Editing a nanobody against a Desulfobacterales cytoplasmic protein

The target is a cytoplasmic protein from bacteria of the order Desulfobacterales, and the sequence used here may be just one domain of it.

Target sequence: MTANNDQDDIVIIPHNKLKPETLQALIEDFVGREGSDYGKVKFSFEEKMQQVRRKLRSGRAMITFDQKSQTCNIVSENDPRVKAALNPGK

The binder is a nanobody, a single antibody domain with three binding loops, CDR1 to CDR3.

Starting nanobody: QVQLVESGGGLVQPGRSLRLSCAASGYNVLNYRTAWYRQAPGKQRELVASIILSEITKYADSVKGRFTISRDNGKNTVYLQMNSLKPEDTAVYYCNVGKNEYWGQGTQVTVSS

Residues are numbered sequentially along each chain, not by an antibody scheme. The site on the target combines a helical stretch, including T22, A25, L26 and D29, with strands carrying F65 and Q70 to I74, and loop residues such as I13, L18, K19 and S69. Every structure and outcome here comes from computation, not from experiment. All edits are to the nanobody, and each mutant is built from, and compared with, the best design so far.

1. What happens with N31W and R33K in CDR1, together with E55M in CDR2? The mutant is predicted to bind more tightly. The nanobody's N31 met only the target's C72. W31 retains that backbone hydrogen bond, adds a hydrogen bond to the target's D29, and spreads against its L26, F30, R33, N73 and I74. K33 keeps the old contacts with the target's F65 and Q70. M55 gives up a hydrogen bond to the target's K19 backbone and lies along its K17 and L18. A large ring covering a partly hydrophobic surface is the likeliest source of the gain, though no edit is tested alone here. All three are carried forward.

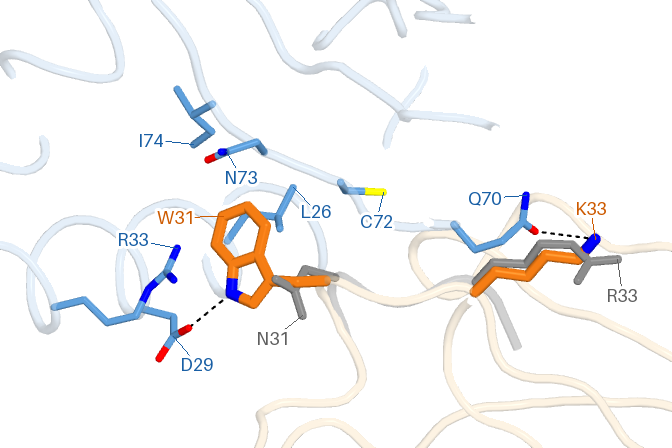
N31W and R33K near the target's L26, D29, Q70 and C72, with old side chains in gray, new ones in orange and target residues in blue. Each close-up shows one of several predicted models, with close polar atoms joined by dashes; a bond that most other predictions lack is treated as absent in the text.

2. How does the design fare with N28E in CDR1, I52D in CDR2 and G98R in CDR3? It is predicted to bind far worse, and the model cannot place it reliably. Before the edits, the nanobody's N28 hydrogen-bonds to the target's D29, I52 rests on the target's F65, and G98 grazes its S69 and Q70. Like-charge repulsion at D29, an acid against an aromatic ring, or crowding by arginine could each be responsible. The edits are dropped.

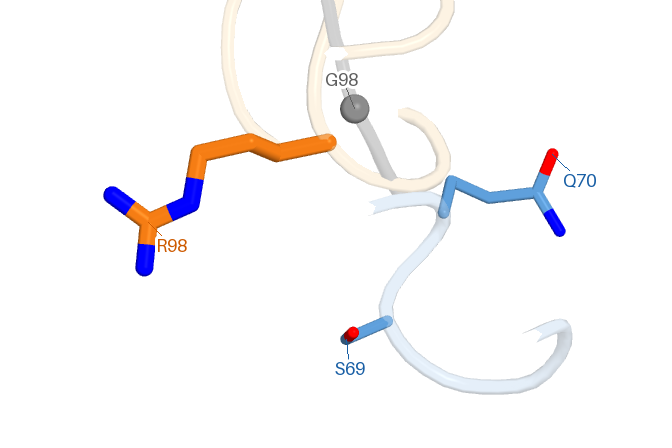
G98R beside the target's S69 and Q70, with the mutant laid onto the earlier design's pose.

3. What does I56R do in CDR2? Predicted binding becomes weaker. The nanobody's I56 only brushes the target's I13, and arginine finds no lasting partner. A long, charged side chain probably suits this hydrophobic edge less well, so I56 stays.

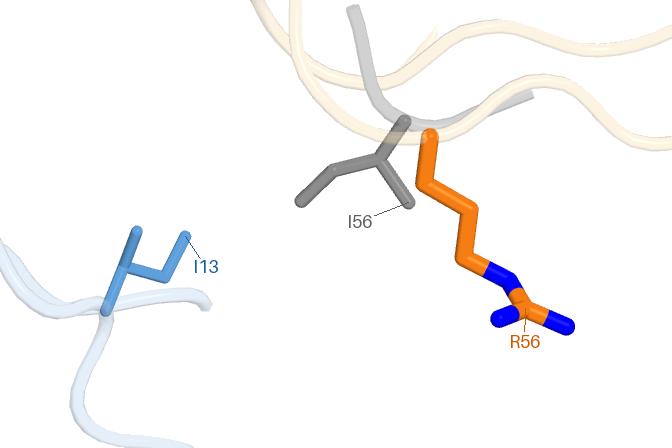
I56R near the target's I13.

4. What comes of V29L in CDR1, K58N in CDR2 and E101D in CDR3? This mutant is predicted to bind better. None of the three positions holds a steady contact with the target before or after, so contacts do not explain the gain. An effect on loop shape or overall charge is possible. All three edits join the best design so far.

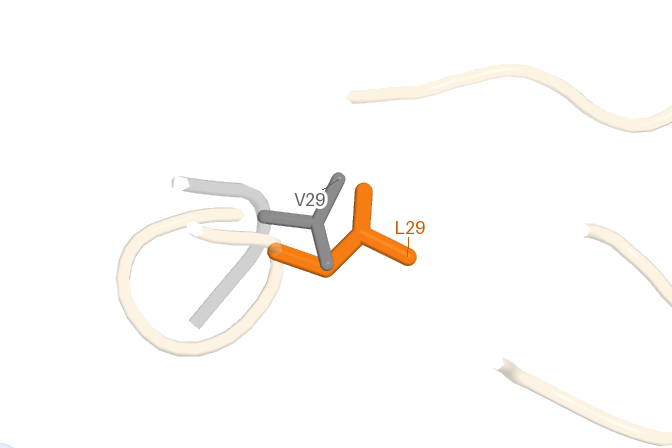
V29L, with no target residue close enough to be drawn.

5. What is the effect of Y32M in CDR1 with I52R and S54T in CDR2? The prediction is for much weaker binding, with no dependable arrangement of the complex. The nanobody's Y32 had leaned on the target's T71, I52 on its F65, and S54 lightly on its T22. As in mutant 2, a charge replaces the hydrophobic partner of F65, but losing the tyrosine ring may matter too. Nothing is kept.

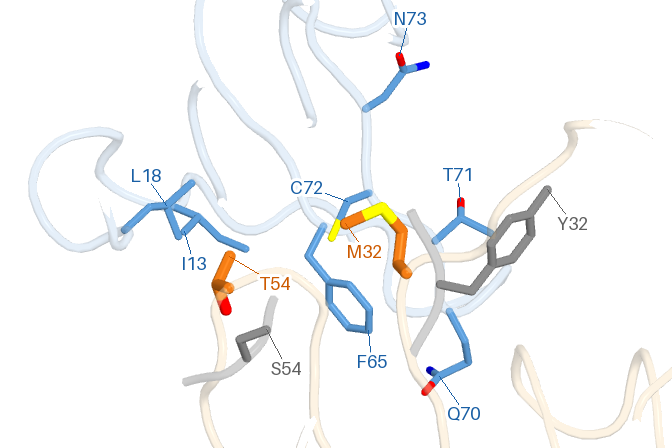
Y32M and S54T, with the mutant laid onto the earlier design's pose, among target residues including L18, F65, T71 and C72.

6. Where do L30F in CDR1, M55F in CDR2 and K99P in CDR3 lead? The mutant is predicted to bind far more weakly, and its position on the target is uncertain. In the best design so far, L30 fits against the target's A25 and L26, M55 lies along its K17 and L18, and K99 makes a backbone hydrogen bond with its S69. The rings may be too bulky, while proline restricts the backbone and has no amide hydrogen to donate. These causes cannot be separated, and the edits are discarded.

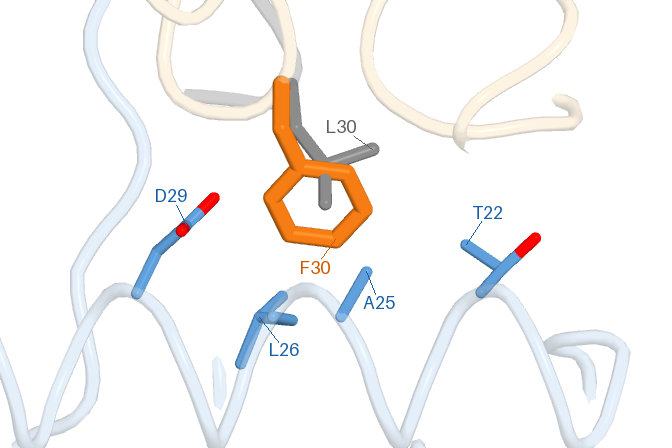
L30F beside the target's T22, A25, L26 and D29.

7. How about L30K in CDR1, L53V in CDR2 and G98S in CDR3? Binding is predicted to be far worse, and no trustworthy complex emerges. Lysine brings a charge to the spot where leucine met the target's A25 and L26. Valine may be too short to span the target's I13, L18, L26 and C72 as L53 does. Serine adds a side chain near the target's S69 and Q70. Any of these could contribute, and none is retained.

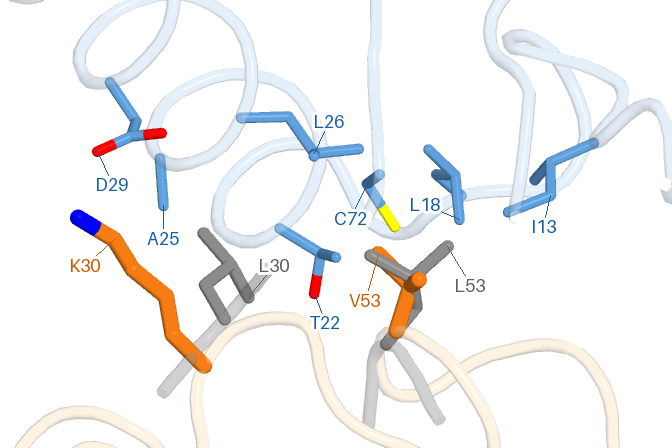
L53V and L30K among target residues including I13, L18, A25, L26 and C72.

8. What does K33R, restoring the original CDR1 residue, do on its own? Predicted binding is about the same. Both side chains lie against the target's F65 and Q70, and both residues hydrogen-bond to Q70, including backbone to backbone. Either long, basic residue seems to serve, which suggests R33K contributed little in mutant 1. K33 remains.

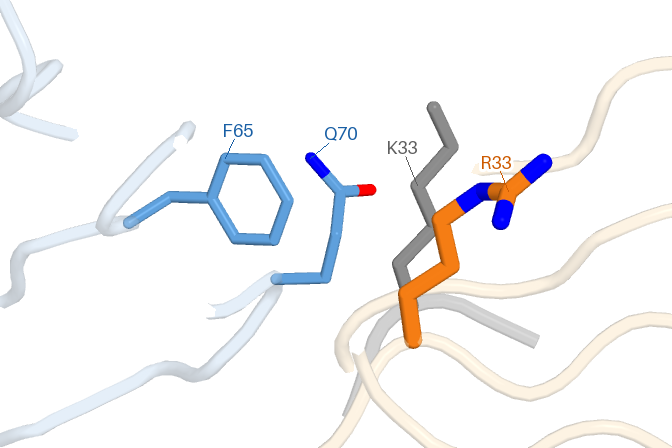
K33R beside the target's F65 and Q70.

9. What follows from W31F in CDR1, I52Y in CDR2 and G98L in CDR3? The design is predicted to bind much worse, and the model settles on no reliable fit. Phenylalanine is smaller than tryptophan and lacks the ring nitrogen that can donate a hydrogen bond to the target's D29. Tyrosine adds bulk by the target's F65, as leucine does by its S69 and Q70. The blame cannot be assigned, and all three are set aside.

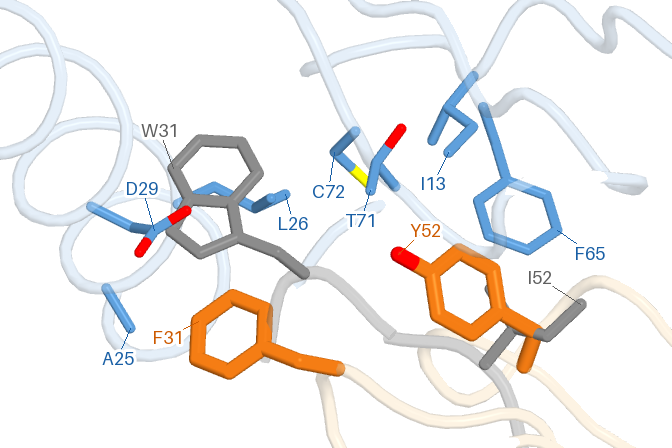
W31F and I52Y among target residues including L26, D29, F65 and C72.

10. What results from N28T and L30E in CDR1 with G98Y in CDR3? Far weaker binding is predicted, with the nanobody's placement in doubt. The nanobody's N28 by now only skims the target's D29, so it has little contact to lose. Glutamate would put an acid against the target's hydrophobic A25 and L26, and tyrosine may not fit where glycine sat by its S69 and Q70. Both are plausible causes, and the mutant is dropped.

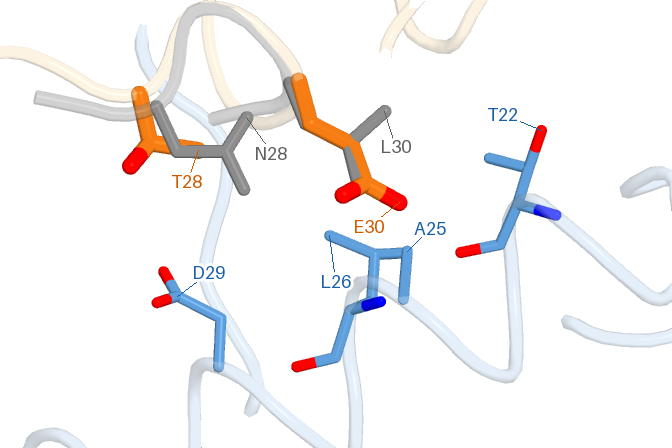
L30E and N28T near the target's T22, A25, L26 and D29, with the mutant laid onto the earlier design's pose.

11. How do N28W in CDR1, S54T in CDR2 and K99N in CDR3 play out? The mutant is predicted to bind far worse. Yet W28 gains a hydrogen bond and close contact with the target's D29, and T54 does the same with its T22. Meanwhile N99 touches the target's Q70 and loses the backbone hydrogen bond that K99 made with its S69. That loss may matter, though the contacts do not clearly account for so large a drop. The edits are not adopted.

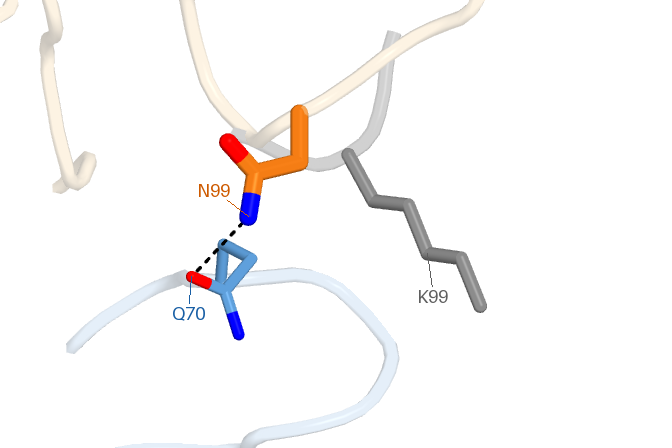
K99N beside the target's Q70, with the earlier nanobody laid onto the new pose.

12. What does L30Y alone do in CDR1? It is predicted to weaken binding greatly, leaving no convincing model of the complex. This time a single edit is responsible. Leucine sits against the target's helix at A25 and L26, and a longer, rigid ring with a polar tip probably suits that surface poorly. L30 stays.

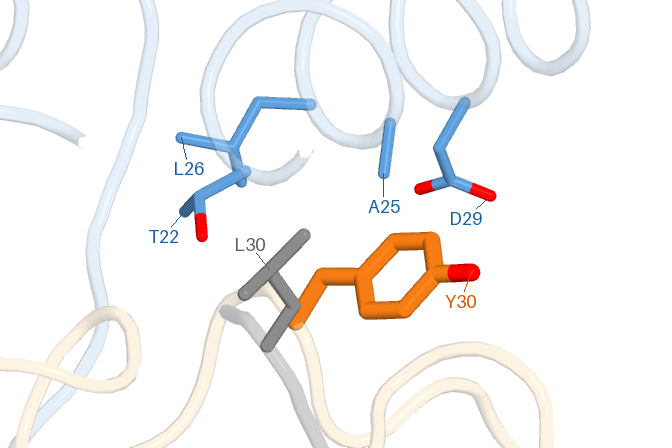
L30Y beside the target's T22, A25, L26 and D29.

13. What if W31N and K33R in CDR1 and D101E in CDR3 restore three starting residues? The mutant is predicted to bind much more weakly. N31 still hydrogen-bonds to the target's D29 and C72, but the ring's contacts with its L26, F30, N73 and I74 vanish. The nanobody's K99 also loses its backbone bond to the target's S69. Since K33R alone made little difference and position 101 has no steady target contact, the missing tryptophan is the likeliest cause. The best design so far is unchanged.

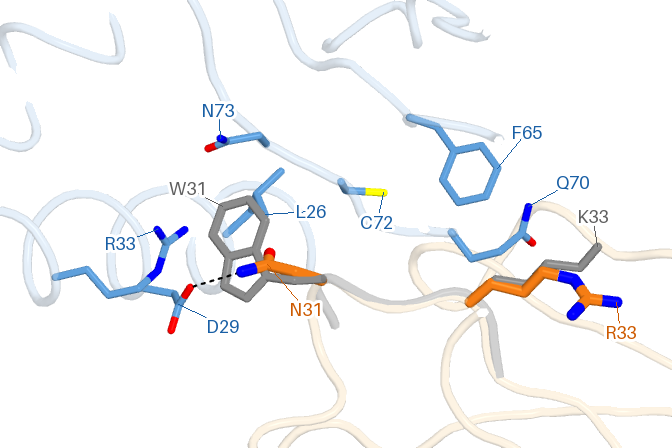
W31N and K33R among target residues including L26, D29, F65, Q70 and C72.

14. What is the result of S54N in CDR2? Predicted binding is essentially unchanged. Serine and asparagine each make only glancing contact with the target's T22, so swapping these small polar residues seems to matter little here. S54 is kept.

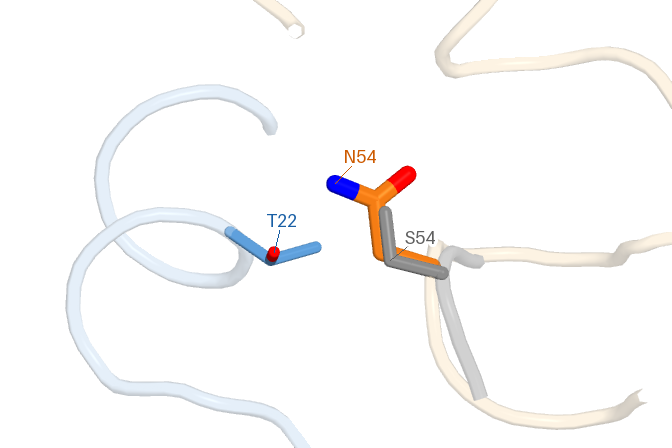
S54N near the target's T22.

15. How does M55H in CDR2 fare? The mutant is predicted to bind more tightly. Histidine lies against the target's K17 and L18, just as methionine did. The difference appears next door, where the nanobody's S54 now hydrogen-bonds to the target's K19 backbone and nestles against its K19 and T22. The compact, polar ring may help the loop settle closer. H55 is carried forward.

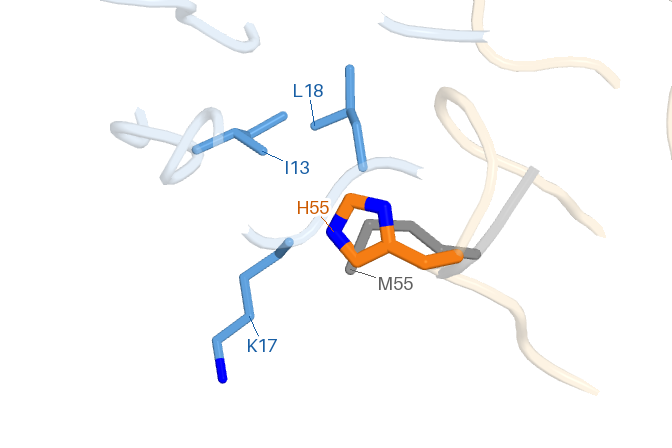
M55H near the target's I13, K17 and L18.

16. What does L30Y do in CDR1 with H55 in place? This mutant is predicted to bind far worse. Tyrosine touches the target's A25 and L26, as leucine does, so the contacts alone do not explain the loss. Together with mutant 12, the result suggests that the side chain's shape or polarity matters beyond simply reaching those residues. L30 is retained.

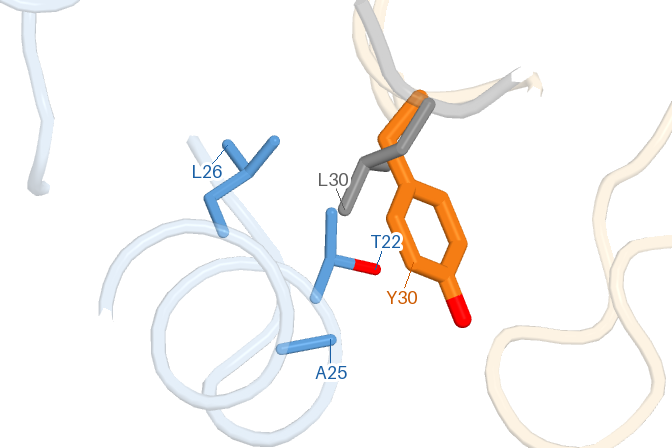
L30Y against the target's T22, A25 and L26.

The best design overall is mutant 15, which differs from the start by V29L, N31W, R33K, E55H, K58N and E101D. It is predicted to bind far better than the starting nanobody, and its interface is modelled with confidence.

Final nanobody: QVQLVESGGGLVQPGRSLRLSCAASGYNLLWYKTAWYRQAPGKQRELVASIILSHITNYADSVKGRFTISRDNGKNTVYLQMNSLKPEDTAVYYCNVGKNDYWGQGTQVTVSS

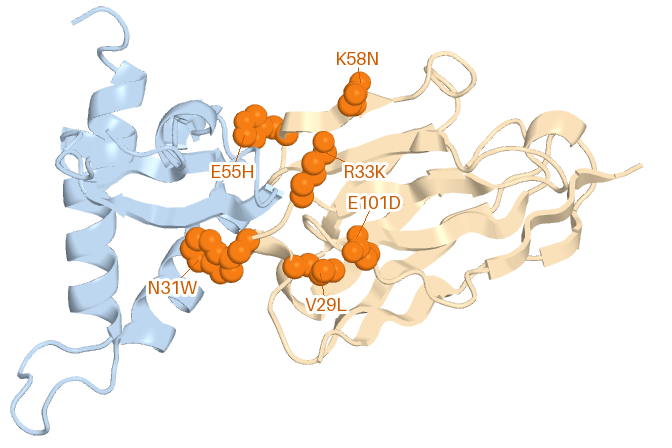
The whole final complex, with the target in pale blue, the nanobody in pale orange and the side chains that differ from the start as orange spheres.

What does this target want from a binder? The predictions favor a hydrophobic center supplied by CDR1 and CDR2. Tryptophan at nanobody position 31 covers the target's L26, F30 and C72 to I74, and leucine at 30 meets its A25 and L26. The nanobody's Y32, I52 and L53 complete this surface, although they are only ever edited in combination.

Around that center, the predictions favor backbone hydrogen bonds from nanobody positions 31, 33 and 99 to the target's C72, Q70 and S69. Position 33 takes lysine or arginine, 54 accepts serine or asparagine, and 55 does better with histidine than methionine.

The clearest things to avoid in the nanobody are tyrosine at 30 and arginine at 56. Combined edits also caution against shrinking W31 or L53, putting a charge at 30 or 52, and replacing G98 or K99, though none of these is tested alone.